# Side-chain swaps in a minibinder against a bacterial DUF2971 domain-containing protein

Target, the DUF2971 domain-containing protein: MSKKIKLYHYTRAEIQSIEQKGILIRTIEQTRRDFMEQYKSKLSSQAIEHFTSSWGHECEDFNIDAQHSVWFVSKRPEENCMGVFYLVSMYGGEVISMIGEGNEDSKRFLESIGEPLEVVCSIPEDDPSLVRYGNTECRLQRAVMPSEIIEINKLSCNPAKSEWKY

Starting minibinder: DLNDAFSFYLAKIASHRIQRGELLPDDGPKAETLELPGATVTAEEEDDDDGSKVRITIEAEGEVVVFEFDRRTKKLREL

Predicted structure:
């Protein structure tokens, strides 16, 4: 029997989606398509234009590991760690929010949907999909199953003040 | 670990703003500072043969990390 470790994932997402589906891995194209299918009718024309004119013009060294892995830390960060702020303040992860932050309409929309979450996962420490980086960073090269989630904690996040708390 | 990932994330934001003409627009200054939550980002055009390279300096959480963005190739690398 393999020993399990706790890993901590930070995101802005819908709690029910995580409870039902776990943490999925999607390509950049799938993520953007799913986002537009779900939310386009609620976006302003300015936000839609910002996304559609900006997508496809990103840096070519865009880290593609996010398309194939779920990112974790093995230790809970200190409150107001700014890396966590960027992960939980805006919906859609790096693929959506990194572009969305550049337009005021899209930024406000991404800050208004989903919830700021800490997702606590229990993963076998010898899982062949688990890749460790440095002291605390980990990536899982597969989806997280709902049964591997032991806690979903709603965080306090104030985007206007750039603050978050447990 | 976390500081490295955070610095790279900020450098990608800066590169996207450069590509959109919001940071270092053509006909604009050769160096510009952008204040982001938890960080100061400085972008400055390098004196290089192609005139395409931008040095991006990230000051965050007491650390400084430097990247180079090439407008022509759209490549971003840590220096």

Nothing was measured in the lab; every structure and every effect described here was predicted by computer.

## K74R/L76F

In the binder's fifth strand, K74 lay against target C59 and made a backbone hydrogen bond with E60, while L76 only grazed target D61. Predicted binding after K74R/L76F was stronger, and this became the working design.

R74 kept the lysine's contacts and added a hydrogen bond to the target's G56 backbone. F76 settled against C59 and bonded to D61 through its backbone. A fuller grip on this target loop probably helped, though neither swap could be credited alone.

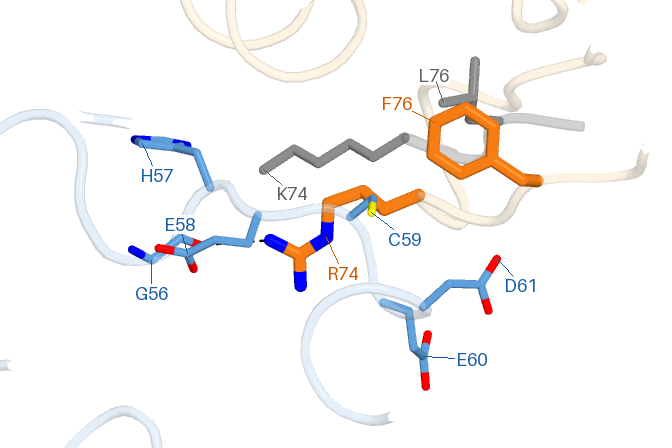
K74R/L76F beside target G56 to D61, with old side chains gray, new ones orange and target residues blue. Dashes in these pictures mark polar contacts in a single prediction; the text counts only contacts that most of the models share.

## H16T/E61M

H16, in the binder's first helix, rested on target E58 and I99, and binder loop residue E61 hydrogen-bonded to the target's M82 backbone. H16T/E61M pushed predicted binding sharply downward.

T16 only skimmed the histidine's site, and M61 made no lasting contact. Threonine was probably too short, and methionine lacks the carboxylate that accepted the hydrogen bond.

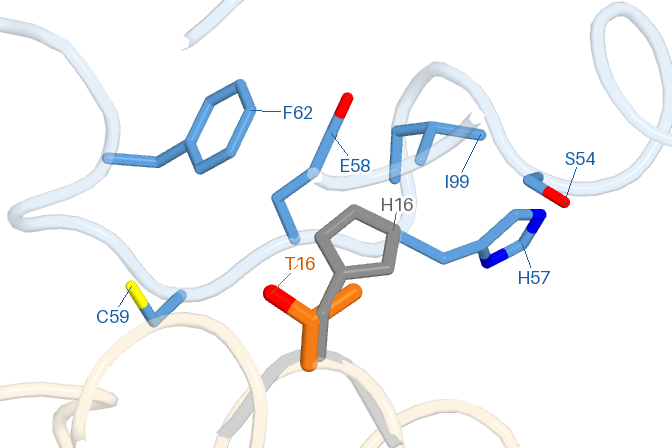
H16T with target S54, H57, E58, C59, F62 and I99.

## F8I/L36Y

Binder F8, in the first helix, leaned on target D61, and L36, in the first strand, brushed target Y86. The F8I/L36Y variant showed greatly reduced binding in the prediction.

I8 lost touch with the target. Y36 did reach Y86, but binder L10 and P37 both let go of that residue, suggesting that the new ring displaced better contacts.

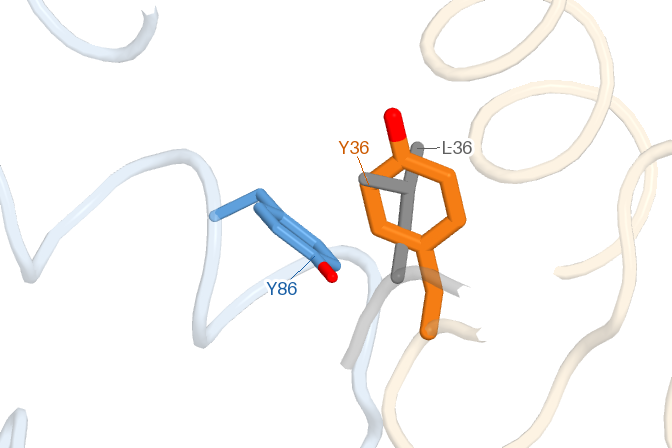
L36Y next to target Y86.

## F6D/R74I

F6, in the binder's first helix, sat against target M82, G83 and Y86, while R74 held target G56, C59 and E60. Once F6D/R74I was introduced, the design became a far weaker predicted binder.

It could not be placed reliably on the target, so there were no contacts to interpret. A carboxylate would plausibly suit that nonpolar patch badly, and isoleucine cannot make arginine's side-chain hydrogen bond.

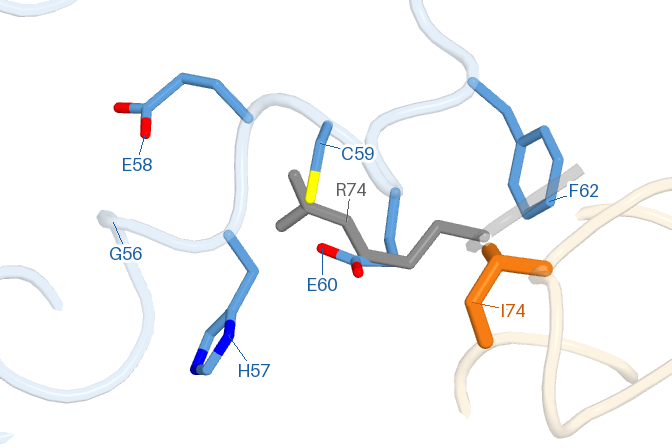
R74I with target G56 to E60 and F62.

## S7A/R74K

Binder S7, in the first helix, had no regular target partner, and R74 still gripped the G56 to E60 stretch. Predicted binding after S7A/R74K was about the same, so the working design kept S7 and R74.

A7 also stayed clear of the target. K74 gave up the G56 bond but retained C59 and the backbone bond with E60. Arginine's extra bond therefore seemed dispensable here.

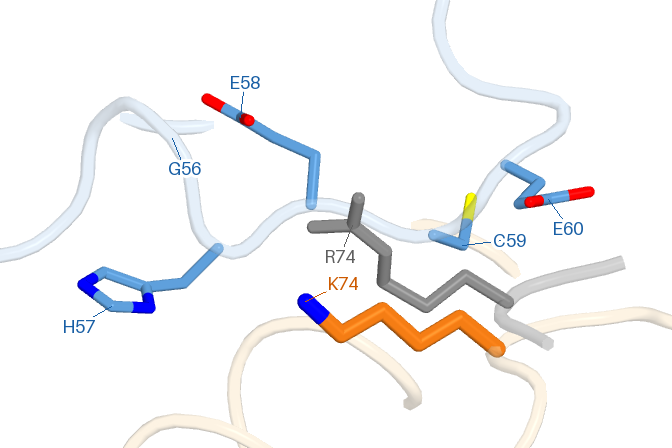
R74K beside target G56 to E60.

## P37W/G38M

In a binder loop, P37 lay on target Y86 and hydrogen-bonded to it through the backbone, while G38 just skirted target M82. P37W/G38M drove predicted binding steeply downward.

No trustworthy bound arrangement emerged. Proline and glycine have unusual backbone preferences, so replacing both with bulky residues may have reshaped the loop or crowded the target.

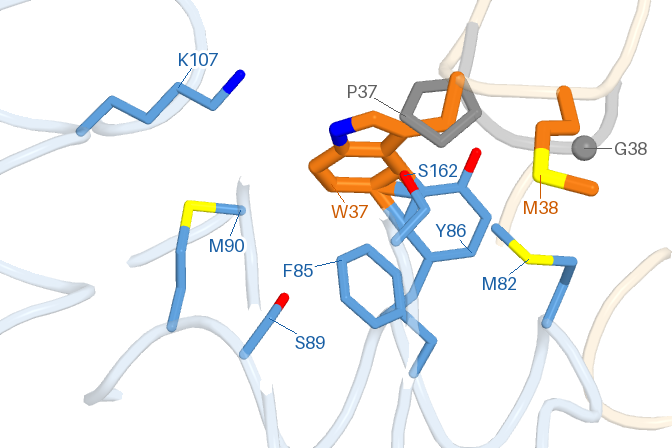
P37W/G38M with target M82, F85, Y86, S89, M90, K107 and S162.

## F8R/R20K

Binder F8 rested on target D61, and R20, farther along the same helix, touched target S54. The F8R/R20K variant showed improved predicted binding and became the working design.

R8 formed salt bridges with target D61 and D65, and K20 hydrogen-bonded to S54 while lying against H57. Binder H16 also picked up the S54 backbone. A positive charge facing aspartates was an attractive explanation, although the lysine may have contributed too.

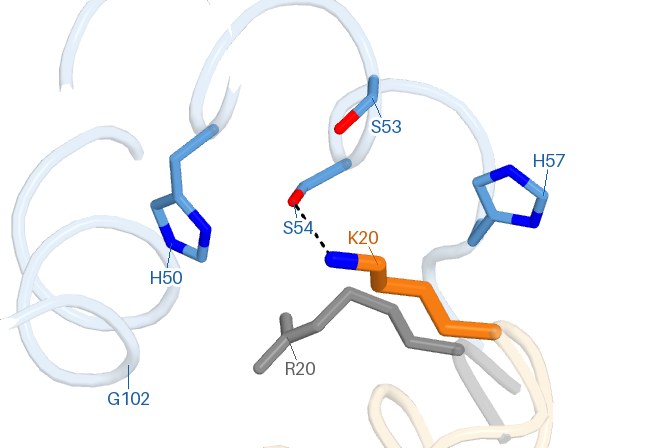
R20K with target H50, S53, S54, H57 and G102.

## N3S/F76K

N3, near the binder's amino terminus, touched target E137, and F76 covered target C59 and D61, with a backbone bond to the latter. With N3S/F76K, the design became a weaker predicted binder.

S3 had no persistent contact. K76 gained a salt bridge to D61 but lost the phenylalanine's contacts, and binder R8 lost its own bridge to D61. The lysine may simply have competed for an aspartate that was already paired.

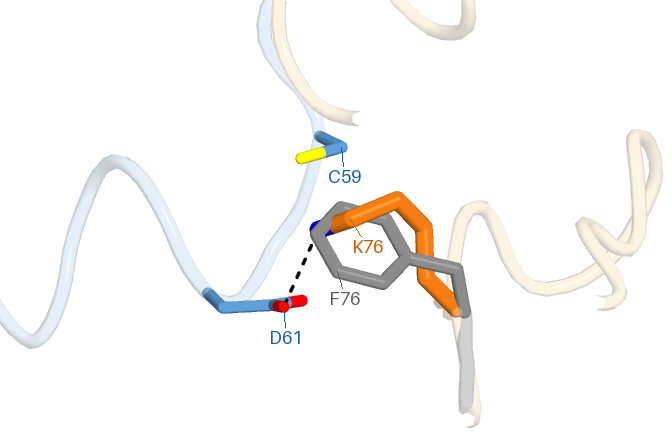
F76K beside target C59 and D61.

## H16N/E61D

Binder H16 now bonded to the target's S54 backbone and nestled among H57, E58, M98 and I99, while binder E61 held target M82. Predicted binding after H16N/E61D was weaker.

N16 kept E58 and found the C59 backbone, but left the rest of the site. The binder's new aspartate no longer engaged M82. Both swaps preserved polarity while shortening the side chain, so reach appeared to matter.

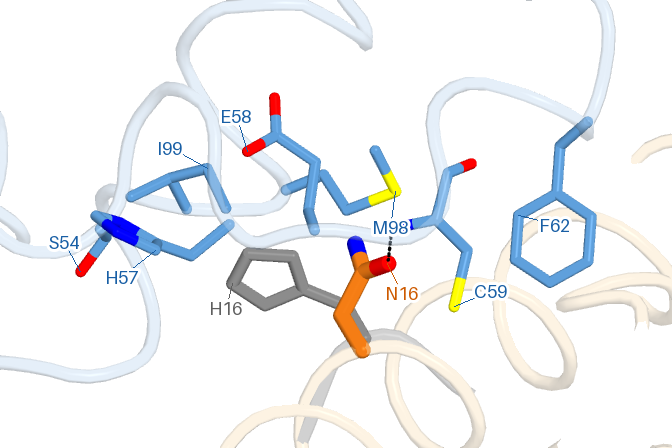
H16N with target S54, H57, E58, C59, F62, M98 and I99.

## Q19L/F76L

Q19, in the binder's first helix, lay against target H57, and F76 against target C59 and D61. Q19L/F76L moved predicted binding essentially nowhere, and the working design stood.

L19 touched both H57 and E58, whereas L76 only grazed its neighbours. Binder F69 took up contact with C59. Gains and losses may have cancelled, or the ring at 76 may have mattered little in this setting.

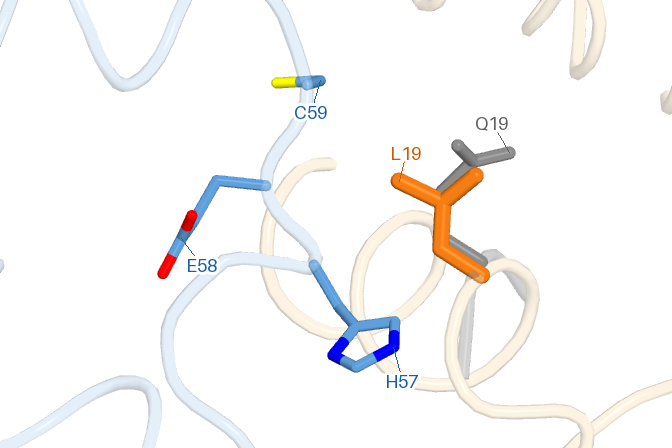
Q19L beside target H57, E58 and C59.

## N3M/D4R

Binder N3 touched target E137. D4, at the start of the first helix, bonded to E137 through its backbone but brought a like charge close to it. The N3M/D4R variant showed improved predicted binding and was carried forward as the working design.

M3 kept E137 and spread across target W71, P77 and C81. R4 preserved the backbone bond, lay against target Y133 and hydrogen-bonded to its backbone. Covering a hydrophobic patch and removing a repulsion were both plausible gains, but they were never tested separately.

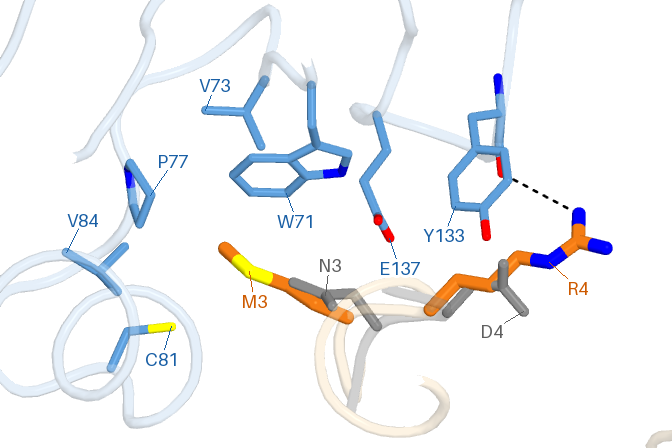
N3M/D4R with target W71, V73, P77, C81, V84, Y133 and E137.

## K20S/E61M

Binder K20 hydrogen-bonded to target S54 and touched H57, and binder E61 held target M82. Once K20S/E61M was introduced, the design was predicted to be a much weaker binder.

Neither new residue kept a target contact. The binder shifted, with M3 leaving its hydrophobic patch and L2 partly taking over. Every variant lacking E61 lost the M82 bond and fared worse, which suggested a real role for it, though a second swap always came along.

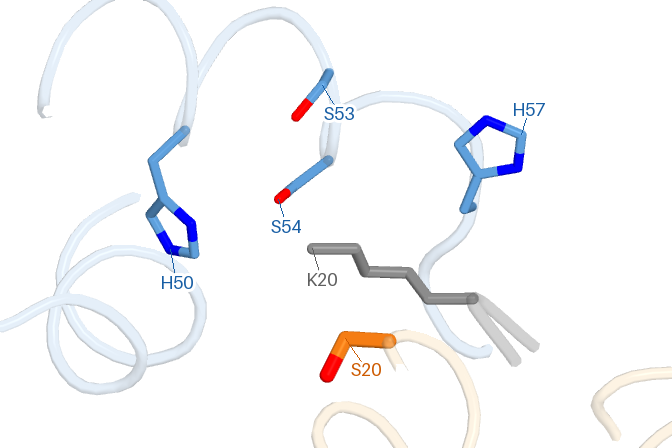
K20S with target H50, S53, S54 and H57.

## R74V/F76Y

Binder R74 bonded to the backbone of target G56, E58 and E60, and F76 lay over C59 and D61. Predicted binding after R74V/F76Y was weaker.

V74 and Y76 made only glancing contact, with target D61 and N63 respectively, and binder R8 lost both salt bridges. The strand seemed to have loosened from the target loop. Since lysine had been tolerated at 74, a long, basic side chain may be what that position needed.

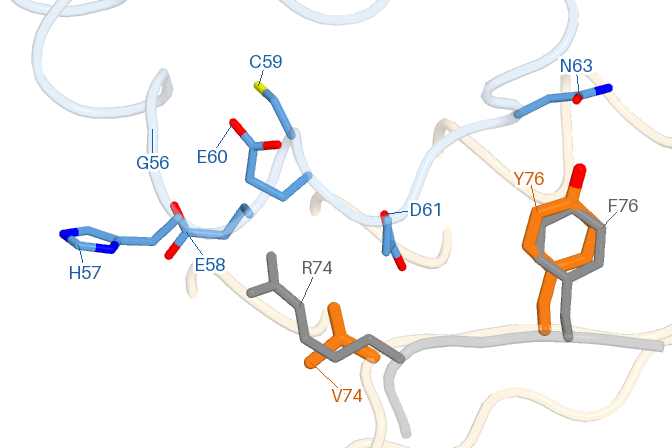
R74V/F76Y with target G56 to D61 and N63.

## F6L/R17P

Binder F6 sat on target M82, G83 and Y86, and R17, in the same helix, formed a salt bridge with target E101. F6L/R17P sent predicted binding far downward.

The modelled complex was too uncertain to read. Proline was the likelier culprit, because it removes the charge and interrupts a helix's backbone hydrogen bonding, but leucine could have added to the loss.

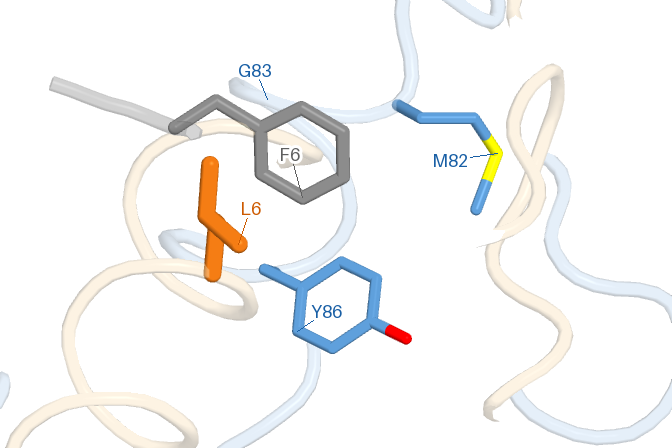
F6L, laid onto the earlier design's pose, with target M82, G83 and Y86.

## F6S/Q19Y

Binder F6 occupied the target's M82, G83 and Y86 patch, and Q19 touched target H57. The F6S/Q19Y variant showed much reduced predicted binding.

Y19 kept H57, but S6 lost Y86 and scarcely reached the other two. Binder L2 replaced M3 at target W71 and P77. A small polar side chain probably left the phenylalanine's site underfilled.

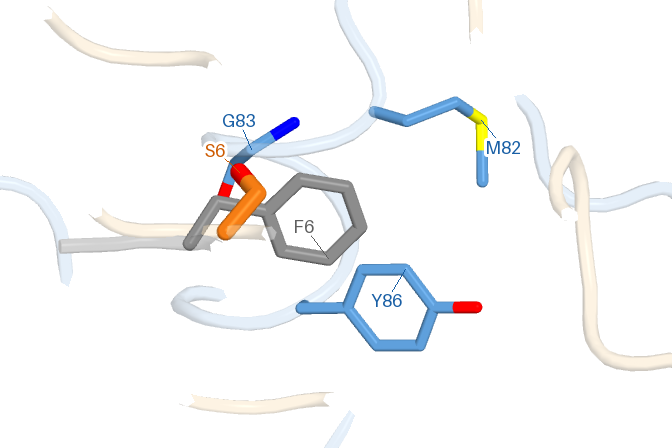
F6S with target M82, G83 and Y86.

## F6L/R8M

Binder F6 lay on that same patch, while R8 bridged to target D61 and D65 and hydrogen-bonded to Y133. With F6L/R8M in place, the design became a weaker predicted binder.

L6 kept the phenylalanine's partners, which supported blaming proline for the earlier collapse. M8 had no stable contact, and M3 again gave way to L2. Losing the charge at 8 was the most evident cost, though leucine was not cleared.

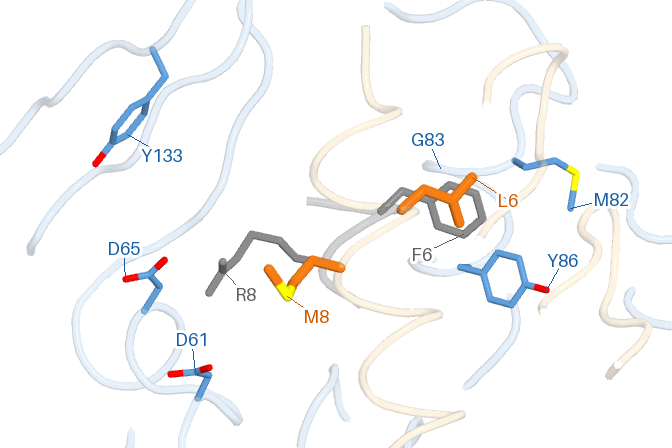
F6L/R8M with target D61, D65, M82, G83, Y86 and Y133.

## F6Y/H16Y

Binder F6 contacted target M82, G83 and Y86, and H16 fitted among target S54, H57, E58, M98 and I99. Predicted binding after F6Y/H16Y was weaker.

Y6 lost G83, Y16 kept only M98 and I99, and M3 slipped off its patch. Both sites may have been too snug for tyrosine. At 16, neither the smaller residues nor this larger one reproduced histidine's contacts.

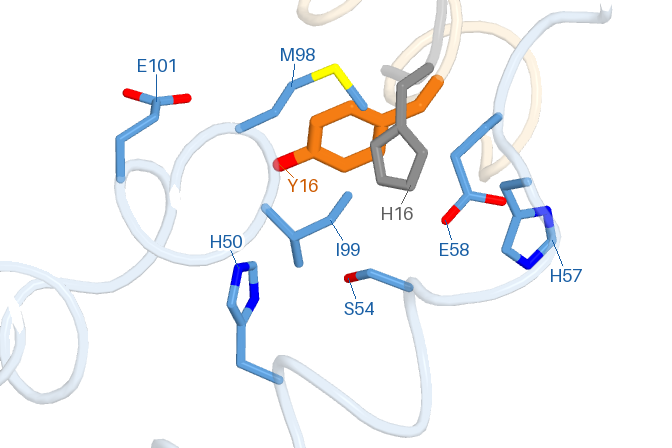
H16Y with target H50, S54, H57, E58, M98, I99 and E101.

## The overall best design

The best design carried N3M/D4R/F8R/R20K/K74R/L76F. It was predicted to bind far better than the start, with a confidently modelled interface.

Final sequence: DLMRAFSRYLAKIASHRIQKGELLPDDGPKAETLELPGATVTAEEEDDDDGSKVRITIEAEGEVVVFEFDRRTRKFREL

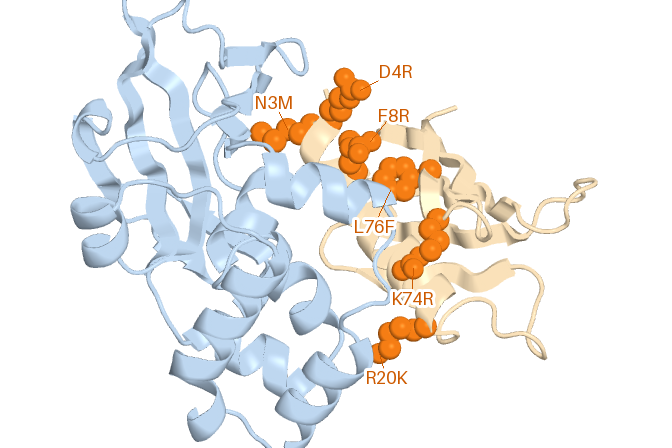
The whole final complex, with the target pale blue, the binder pale orange and side chains that differ from the start as orange spheres.

## What this target wants

Because the swaps came in pairs, single-position preferences remain inferences. The predictions favored a binder whose first helix carried most of the interface, with methionine at 3 against target W71, P77 and C81, and phenylalanine at 6 against M82, G83 and Y86. Arginines suited the acidic surroundings, at 4 near target E137, at 8 facing D61 and D65, and at 17 facing E101. Histidine fitted best at 16, and lysine at 20 reached target S54. Binder Y9 and K12, never varied, engaged the surface around target E94.

Outside the helix, the predictions favored keeping binder P37 against target Y86, a full-length glutamate at 61 for M82, and arginine or lysine at 74 along the target's G56 to E60 stretch. Position 76 took phenylalanine, with leucine tolerated in one pairing.

They disfavored small or charged residues at 6, nonpolar ones at 8, shortened side chains at 16, 20 and 61, proline within the helix, added bulk at 36 to 38, and valine or isoleucine at 74. A new contact tended not to pay when it displaced existing ones.